# A nanobody against a helical patch on a Klebsiella cytosolic protein

The surface covered by this nanobody was a short stretch of helix, with an adjoining loop and strand, on a cytosolic protein from Klebsiella. The helix presented polar and charged side chains at one end and hydrophobic ones at the other. All structures and binding outcomes described here were computed, and none was measured in an assay.

Target sequence, possibly a single domain of the protein: MGPVGITRKWDSFRLSDGRKNIVKIEFNDQGSVSVITVTSTVFEFRRHNRAIDVALFLTPEITSQSSGFFIMKTILSGKTHHALRAYKHLIREAKQ

Starting nanobody: EVQLLESGGGLVQPGGSLRLSCAASGRTSNIKVMGWFRQAPGKGREFVATIYSASGVTYYGDSVKGRFTISRDNSKNTAYLQMNSLRAEDTAVYYCAAQINRGGNARSEETYDYWGQGTQVTVSS

The predicted pose of the binder on its target:
């Protein structure tokens, strides 16, 4: 391992209807802090926004930032144990 | 900027109902969360209800679940709080609040960017 630090654990969840991806949720464990990225097309805005809003309410310790027009992307971040709880909420809400 | 104006407060008997309104004006497209808080005499502000603009998801404080309903009419930029089965302990000044950034603790008053002036609700025989 040269000057690059140890890569932290990565996990992902992808909801698909067999032909296209509906939502992708990626978890990047950076140690004390972790980052979650939720990506979807604009056609899934209800699912995307519901998942984000539920996760934010149930894990009030994390923050989020959204961007994109045709491809919606929301980044959630915070202390790792809070981010893990948010990740579970995001997956549950994305499936509904 | 956003301005919030509450209305609909008043005097009502126990068991009665009231509907509060919060009309938003200004740059209302920036509003991501609307909420209601209340403050009884000698107490701090208590979270009552919140609604997320993008999803329509709602949440309630434990003391009002099942009795109060928050809703929003986006065409009028107005949030409503339907209060049913009112009790003496619901007596308070009710405040409407708004967040312009999605994020932060919607139960916590310090995360709300704009506030109305408040409307008095009194539940009394």
């Amino acid at each position: 391992m040269g000057p690059v630090g140890i890569t932290r654990k990565w996990d992902s969840f992808r909801l698909s209807d067999g032909r296209k991806n509906i939502v992708k949720i990626e978890f990047n464990d950076q140690g004390s802090v972790s980052v979650i990225t939720v990506t979807s097309t604009v056609f899934e805005f209800r699912r995307h926004n519901r998942a984000i809003d539920v996760a934010l309410f149930l894990t009030p310790e994390i923050t989020s930032q959204s961007s994109g027009f045709f491809i919606m992307k929301t980044i959630l971040s915070g202390k790792t144990h809070h981010a893990l709880r948010a990740y579970k909420h995001l997956i549950r809400e994305a499936k509904q | 900027e956003v301005q919030l104006l509450e209305s609909g407060g008043g005097l009502v008997q126990p068991g009665g109902s009231l509907r509060l309104s919060c009309a938003a004006s200004g740059r209302t497209s920036n509003i991501k969360v609307m909420g209601w808080f209340r403050q009884a005499p000698g107490k701090g502000r208590e979270f009552v209800a919140t609604i997320y603009s993008a999803s329509g998801v709602t949440y309630y404080g434990d003391s009002v679940k099942g009795r109060f309903t928050i809703s929003r009419d986006n065409s009028k930029n107005t949030a409503y709080l339907q209060m049913n089965s009112l009790r003496a302990e619901d007596t308070a000044v009710y405040y409407c609040a708004a967040q312009i950034n999605r994020g932060g603790n919607a139960r916590s008053e310090e995360t709300y960017d704009y506030w109305g002036q408040g409307t008095q609700v009194t539940v009394s025989s």

Residues are numbered sequentially along each chain, without an antibody numbering scheme. The nanobody's CDR2 and CDR3 loops met the target helix from Asn49 to Phe57, and CDR3 also reached the target's Pro60 and Ser66. Each variant carried one nanobody substitution and was compared with the incumbent, the best design up to that point, which was initially the starting sequence.

## 1. Y52K

Tyr52, in CDR2, lay against the target's Asp53 and Phe57. With lysine in its place, the nanobody was predicted to bind much worse, and no reliable binding mode emerged. Lysine could in principle pair with the aspartate, but its flexible chain was probably a poor replacement for a broad ring.

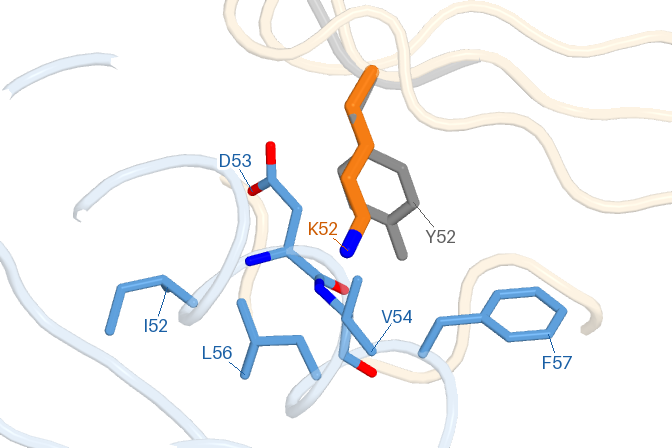
Y52K laid onto the earlier design's pose near target Asp53 and Phe57, with the old side chain gray, the new one orange and target residues blue. Each close-up shows one of several predicted models, with close polar atoms joined by dashes; only those that persist from model to model count as bonds in the text.

## 2. Y52F

Phenylalanine kept the ring that met target Asp53 and Phe57 and removed only its hydroxyl. Predicted affinity was nevertheless far lower, and the complex could not be modelled with confidence. The hydroxyl therefore seemed to matter, although the contacts showed no hydrogen bond to the target that would explain why.

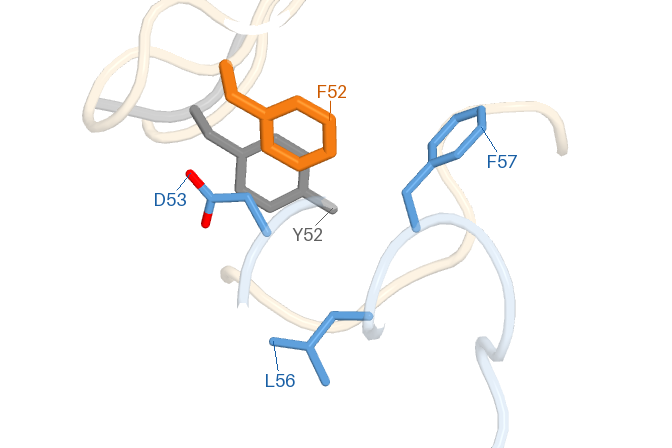
Y52F beside target Asp53, Leu56 and Phe57.

## 3. S55T

Ser55 of CDR2 sat against target Asn49, Arg50 and Asp53, hydrogen bonding to Asp53 through both its backbone and its side chain. The threonine variant was predicted to bind much worse and had no dependable placement. Threonine retains a hydroxyl, so its extra methyl may have crowded this snug polar site.

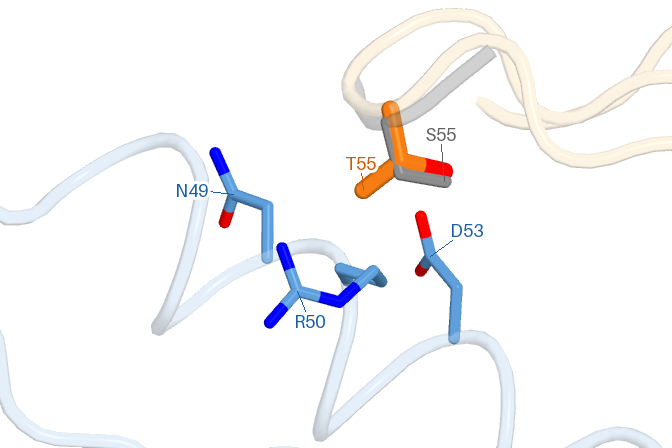
S55T laid onto the earlier design's pose, with target Asn49, Arg50 and Asp53.

## 4. Y59R

Arginine replaced Tyr59, a CDR2 residue resting on target Phe57. Predicted affinity fell sharply, leaving the binding geometry uncertain. A charged, mobile side chain plausibly suited the hydrophobic end of the helix less well than a ring did.

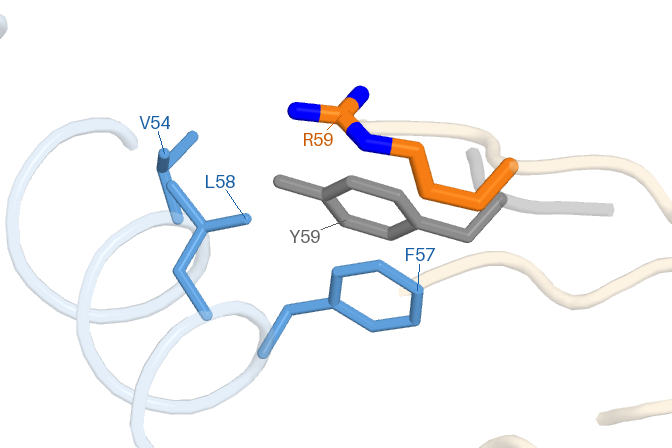
Y59R near target Val54, Phe57 and Leu58.

## 5. Y59Q

The same tyrosine, with its contact to target Phe57, was exchanged for glutamine. This variant was also predicted to bind far worse, with no credible docked arrangement. Since glutamine is neutral, the loss of ring surface offered a better common explanation than charge alone.

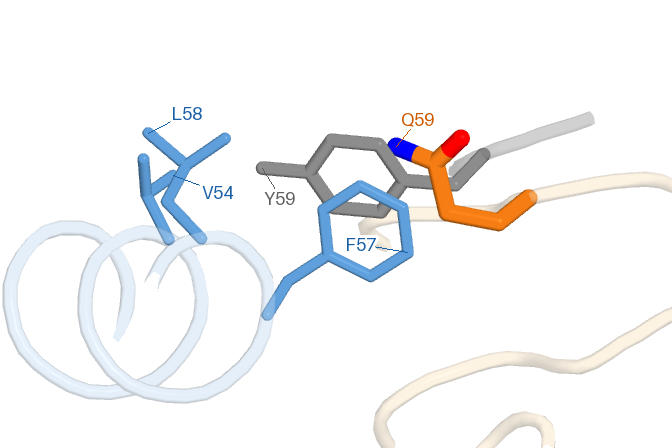
Y59Q alongside target Val54, Phe57 and Leu58.

## 6. Y52I

Isoleucine, branched and nonpolar, took the place of Tyr52 against target Asp53 and Phe57. The result was a much lower predicted affinity and an unresolved orientation. Hydrophobic bulk alone apparently could not serve a position bordering both a carboxylate and an aromatic ring.

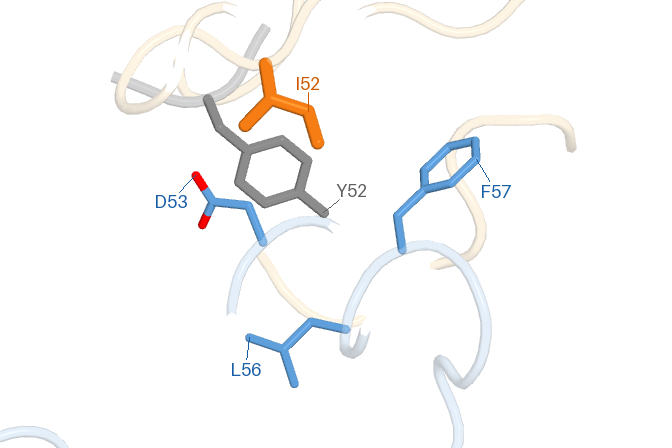
Y52I with target Asp53, Leu56 and Phe57.

## 7. A54G

Ala54 in CDR2 touched target Asn49, and glycine removed its methyl group. The nanobody was predicted to bind much worse and could not be placed reliably. Beyond losing a small contact, the substitution may have loosened the loop next to Ser55.

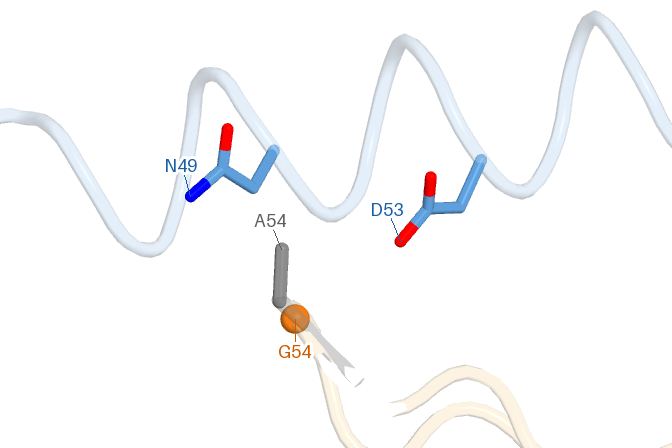
A54G near target Asn49 and Asp53.

## 8. T50G

Thr50, at the base of CDR2, was in contact with target Phe57. On substitution with glycine, predicted affinity dropped steeply and no trustworthy complex was obtained. Removing the side chain probably left a gap beside the target's ring and may have destabilized the foot of the loop.

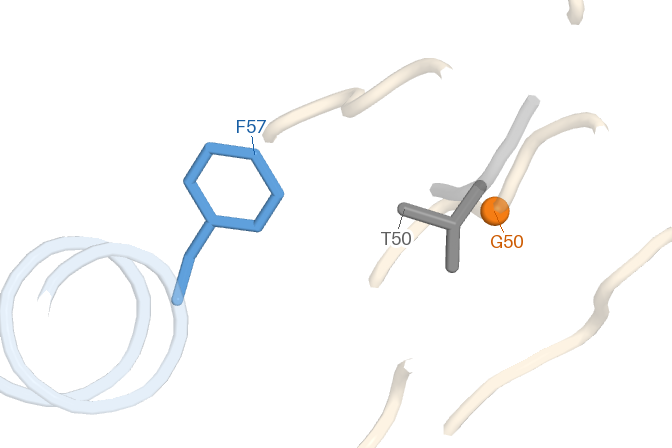
T50G next to target Phe57.

## 9. G103F

Gly103 in CDR3 only grazed target Leu56. The variant with phenylalanine there was predicted to bind far worse, and its position on the target was ill defined. The ring may have lacked room, or the loop may have needed glycine's backbone freedom to position the neighbouring Arg102.

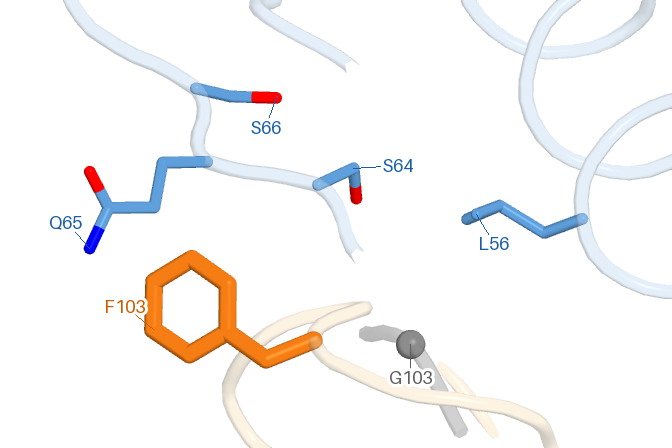
G103F with target Leu56, Ser64, Gln65 and Ser66.

## 10. Y59F

This substitution took the hydroxyl from Tyr59 while keeping the ring that rested on target Phe57. The variant was predicted to bind better and became the incumbent. Phe59 contacted target Val54 as well as Phe57, and the nanobody's Arg102 gained a hydrogen bond to the backbone of target Asn49. Read alongside arginine and glutamine, the result suggested that this site preferred a wholly nonpolar ring.

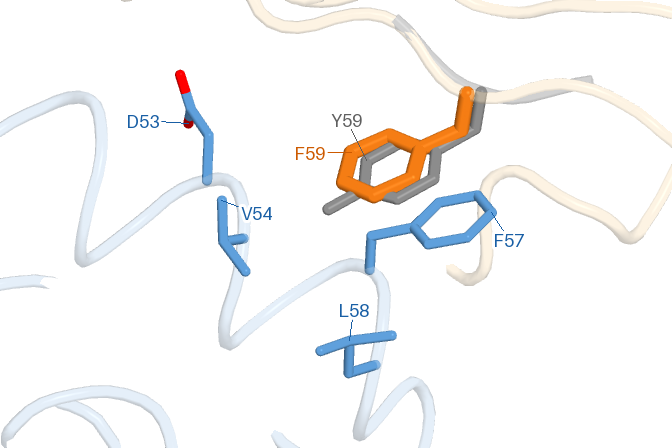
Y59F among target Asp53, Val54, Phe57 and Leu58.

## 11. E109P

In the Y59F design, Glu109 of CDR3 had no persistent contact with the target. Replacing it with proline gave a higher predicted affinity, and Y59F/E109P was carried forward. Pro109 made no lasting contact either, so the interface did not explain the gain. Proline may have stiffened the loop, or removal of the negative charge may have helped.

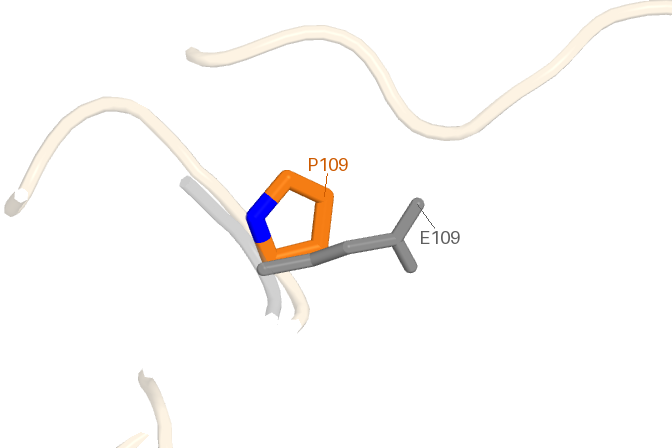
E109P, with no target residue close enough to be drawn.

## 12. S55Q

Glutamine replaced Ser55, which lay by target Asn49 and Arg50 and hydrogen bonded to Asp53. Relative to Y59F/E109P, the variant was predicted to bind much worse, without a convincing bound structure. An amide can donate hydrogen bonds, but this one was probably too long to reproduce serine's close approach.

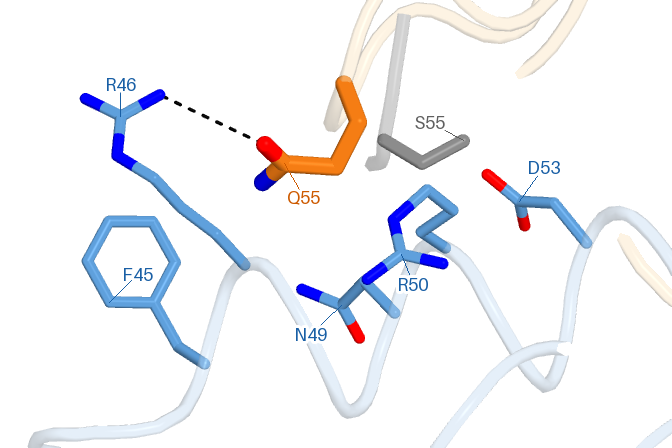
S55Q near target Arg46, Asn49, Arg50 and Asp53.

## 13. S55N

Asparagine put a shorter amide at the site where Ser55 hydrogen bonded to target Asp53. Predicted affinity was again far lower, and the docking remained uncertain. Threonine, glutamine and asparagine are all polar and all larger than serine, which pointed to a tight limit on size.

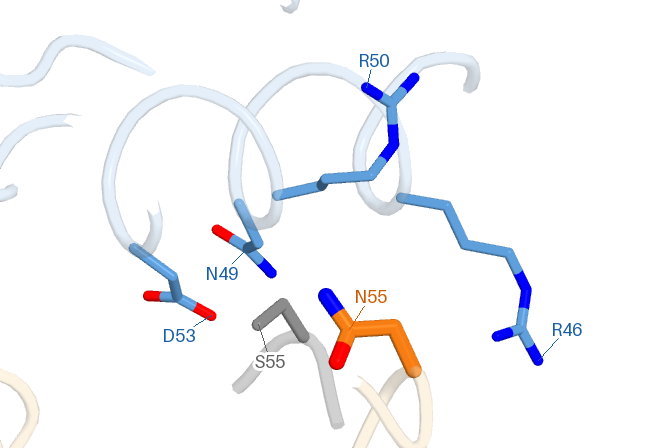
S55N with target Arg46, Asn49, Arg50 and Asp53.

## 14. Y52R

Tyr52, still against target Asp53 and Phe57, was changed to arginine. The variant was predicted to bind much worse than the incumbent and yielded no well-supported complex. A guanidinium group can pair with aspartate and stack on rings, yet it apparently could not match the shape of tyrosine here.

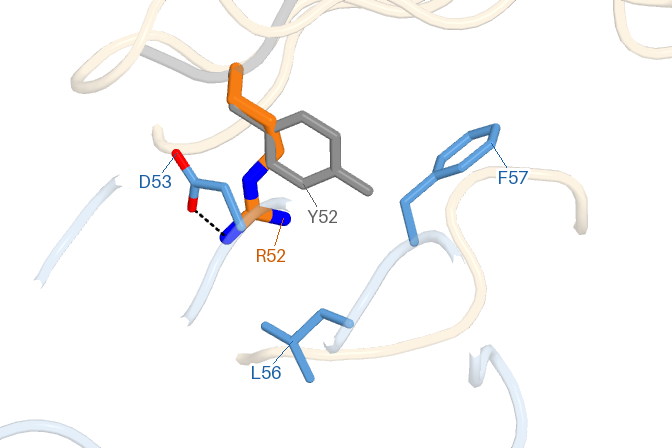
Y52R beside target Asp53, Leu56 and Phe57.

## 15. Q99R

Gln99, near the start of CDR3, made no sustained contact with the target. With arginine there, predicted affinity was much higher, and Y59F/Q99R/E109P became the incumbent. Arg99 formed no steady contact, and the nanobody's Arg107 lost its hydrogen bond to the backbone of target Phe57. The contacts thus did not account for the gain, which may have come from altered loop conformation or charge.

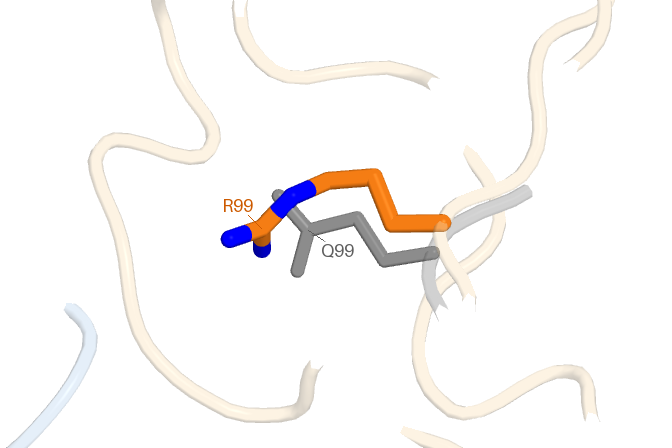
Q99R, with no target residue within drawing range.

## 16. Y52K

Lysine was tried again in place of Tyr52, the partner of target Asp53 and Phe57, now in the Y59F/Q99R/E109P background. It was predicted to bind far worse. This time the complex could be modelled, and Lys52 touched both target residues, though without a salt bridge. The nanobody's framework residue Phe47 also lost the contact it made with target Phe57 in the incumbent. Reaching the same neighbours was apparently not enough, and tyrosine may have supported the wider packing around the target's ring.

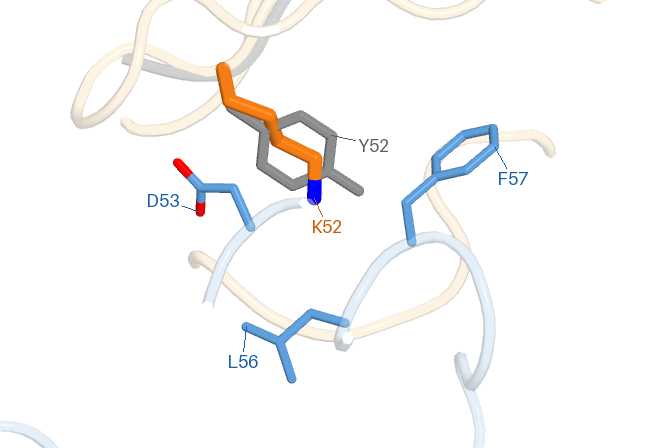
Y52K with target Asp53, Leu56 and Phe57.

## 17. F59A

Phe59, which lay on target Val54 and Phe57, was shortened to alanine. Predicted affinity was lower, and the incumbent was retained. Ala59 still touched target Phe57 but no longer reached Val54, while the nanobody's Val57 gained a contact with target Asp53. A small nonpolar residue seemed to preserve the binding mode while covering less of the hydrophobic patch.

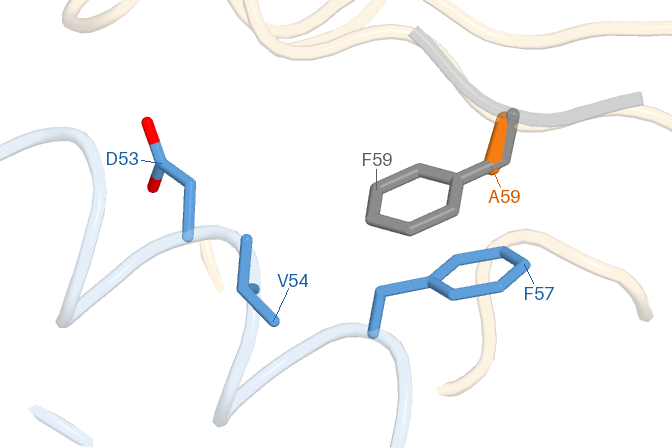
F59A near target Asp53, Val54 and Phe57.

## What the predictions favor against this target

The best design overall was Y59F/Q99R/E109P. It had a confidently modelled interface and was predicted to bind much better than the starting nanobody.

Its sequence: EVQLLESGGGLVQPGGSLRLSCAASGRTSNIKVMGWFRQAPGKGREFVATIYSASGVTFYGDSVKGRFTISRDNSKNTAYLQMNSLRAEDTAVYYCAARINRGGNARSPETYDYWGQGTQVTVSS

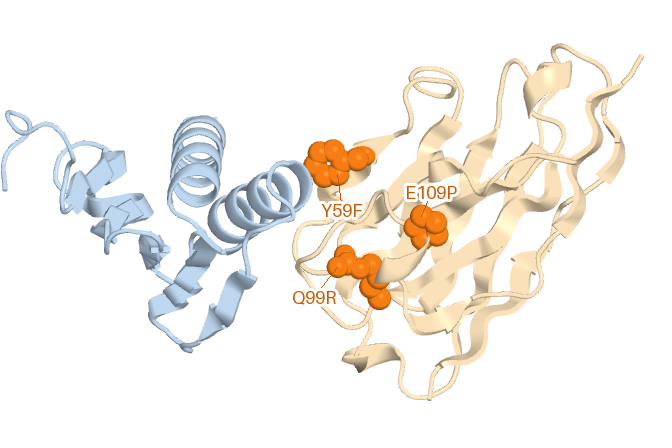
The whole final complex, with the target pale blue, the nanobody pale orange and the side chains that differ from the start as orange spheres.

Two target residues organized the modelled interface. Phe57 was surrounded by the nanobody's Phe47, Thr50, Tyr52, Phe59, Ala106 and Arg107. Asp53 received hydrogen bonds from the nanobody's Ser55 and formed a salt bridge with its Arg102. That arginine also hydrogen bonded to target Asn49 and Ser66 and lay against Ile52 and Leu56, although its importance was never tested by substitution.

In the nanobody, the predictions favored a nonpolar ring at position 59 to cover target Val54 and Phe57, tyrosine with its hydroxyl at 52, and the small polar serine at 55. They also favored keeping Thr50, Ala54 and Gly103, each tested against only one alternative. Away from direct contact, Arg99 and Pro109 raised predicted affinity, perhaps by shaping CDR3. The changes they disfavored were charged or purely hydrophobic replacements at 52, larger side chains at 55, flexible polar residues or alanine at 59, glycine at 50 or 54, and a bulky ring at 103.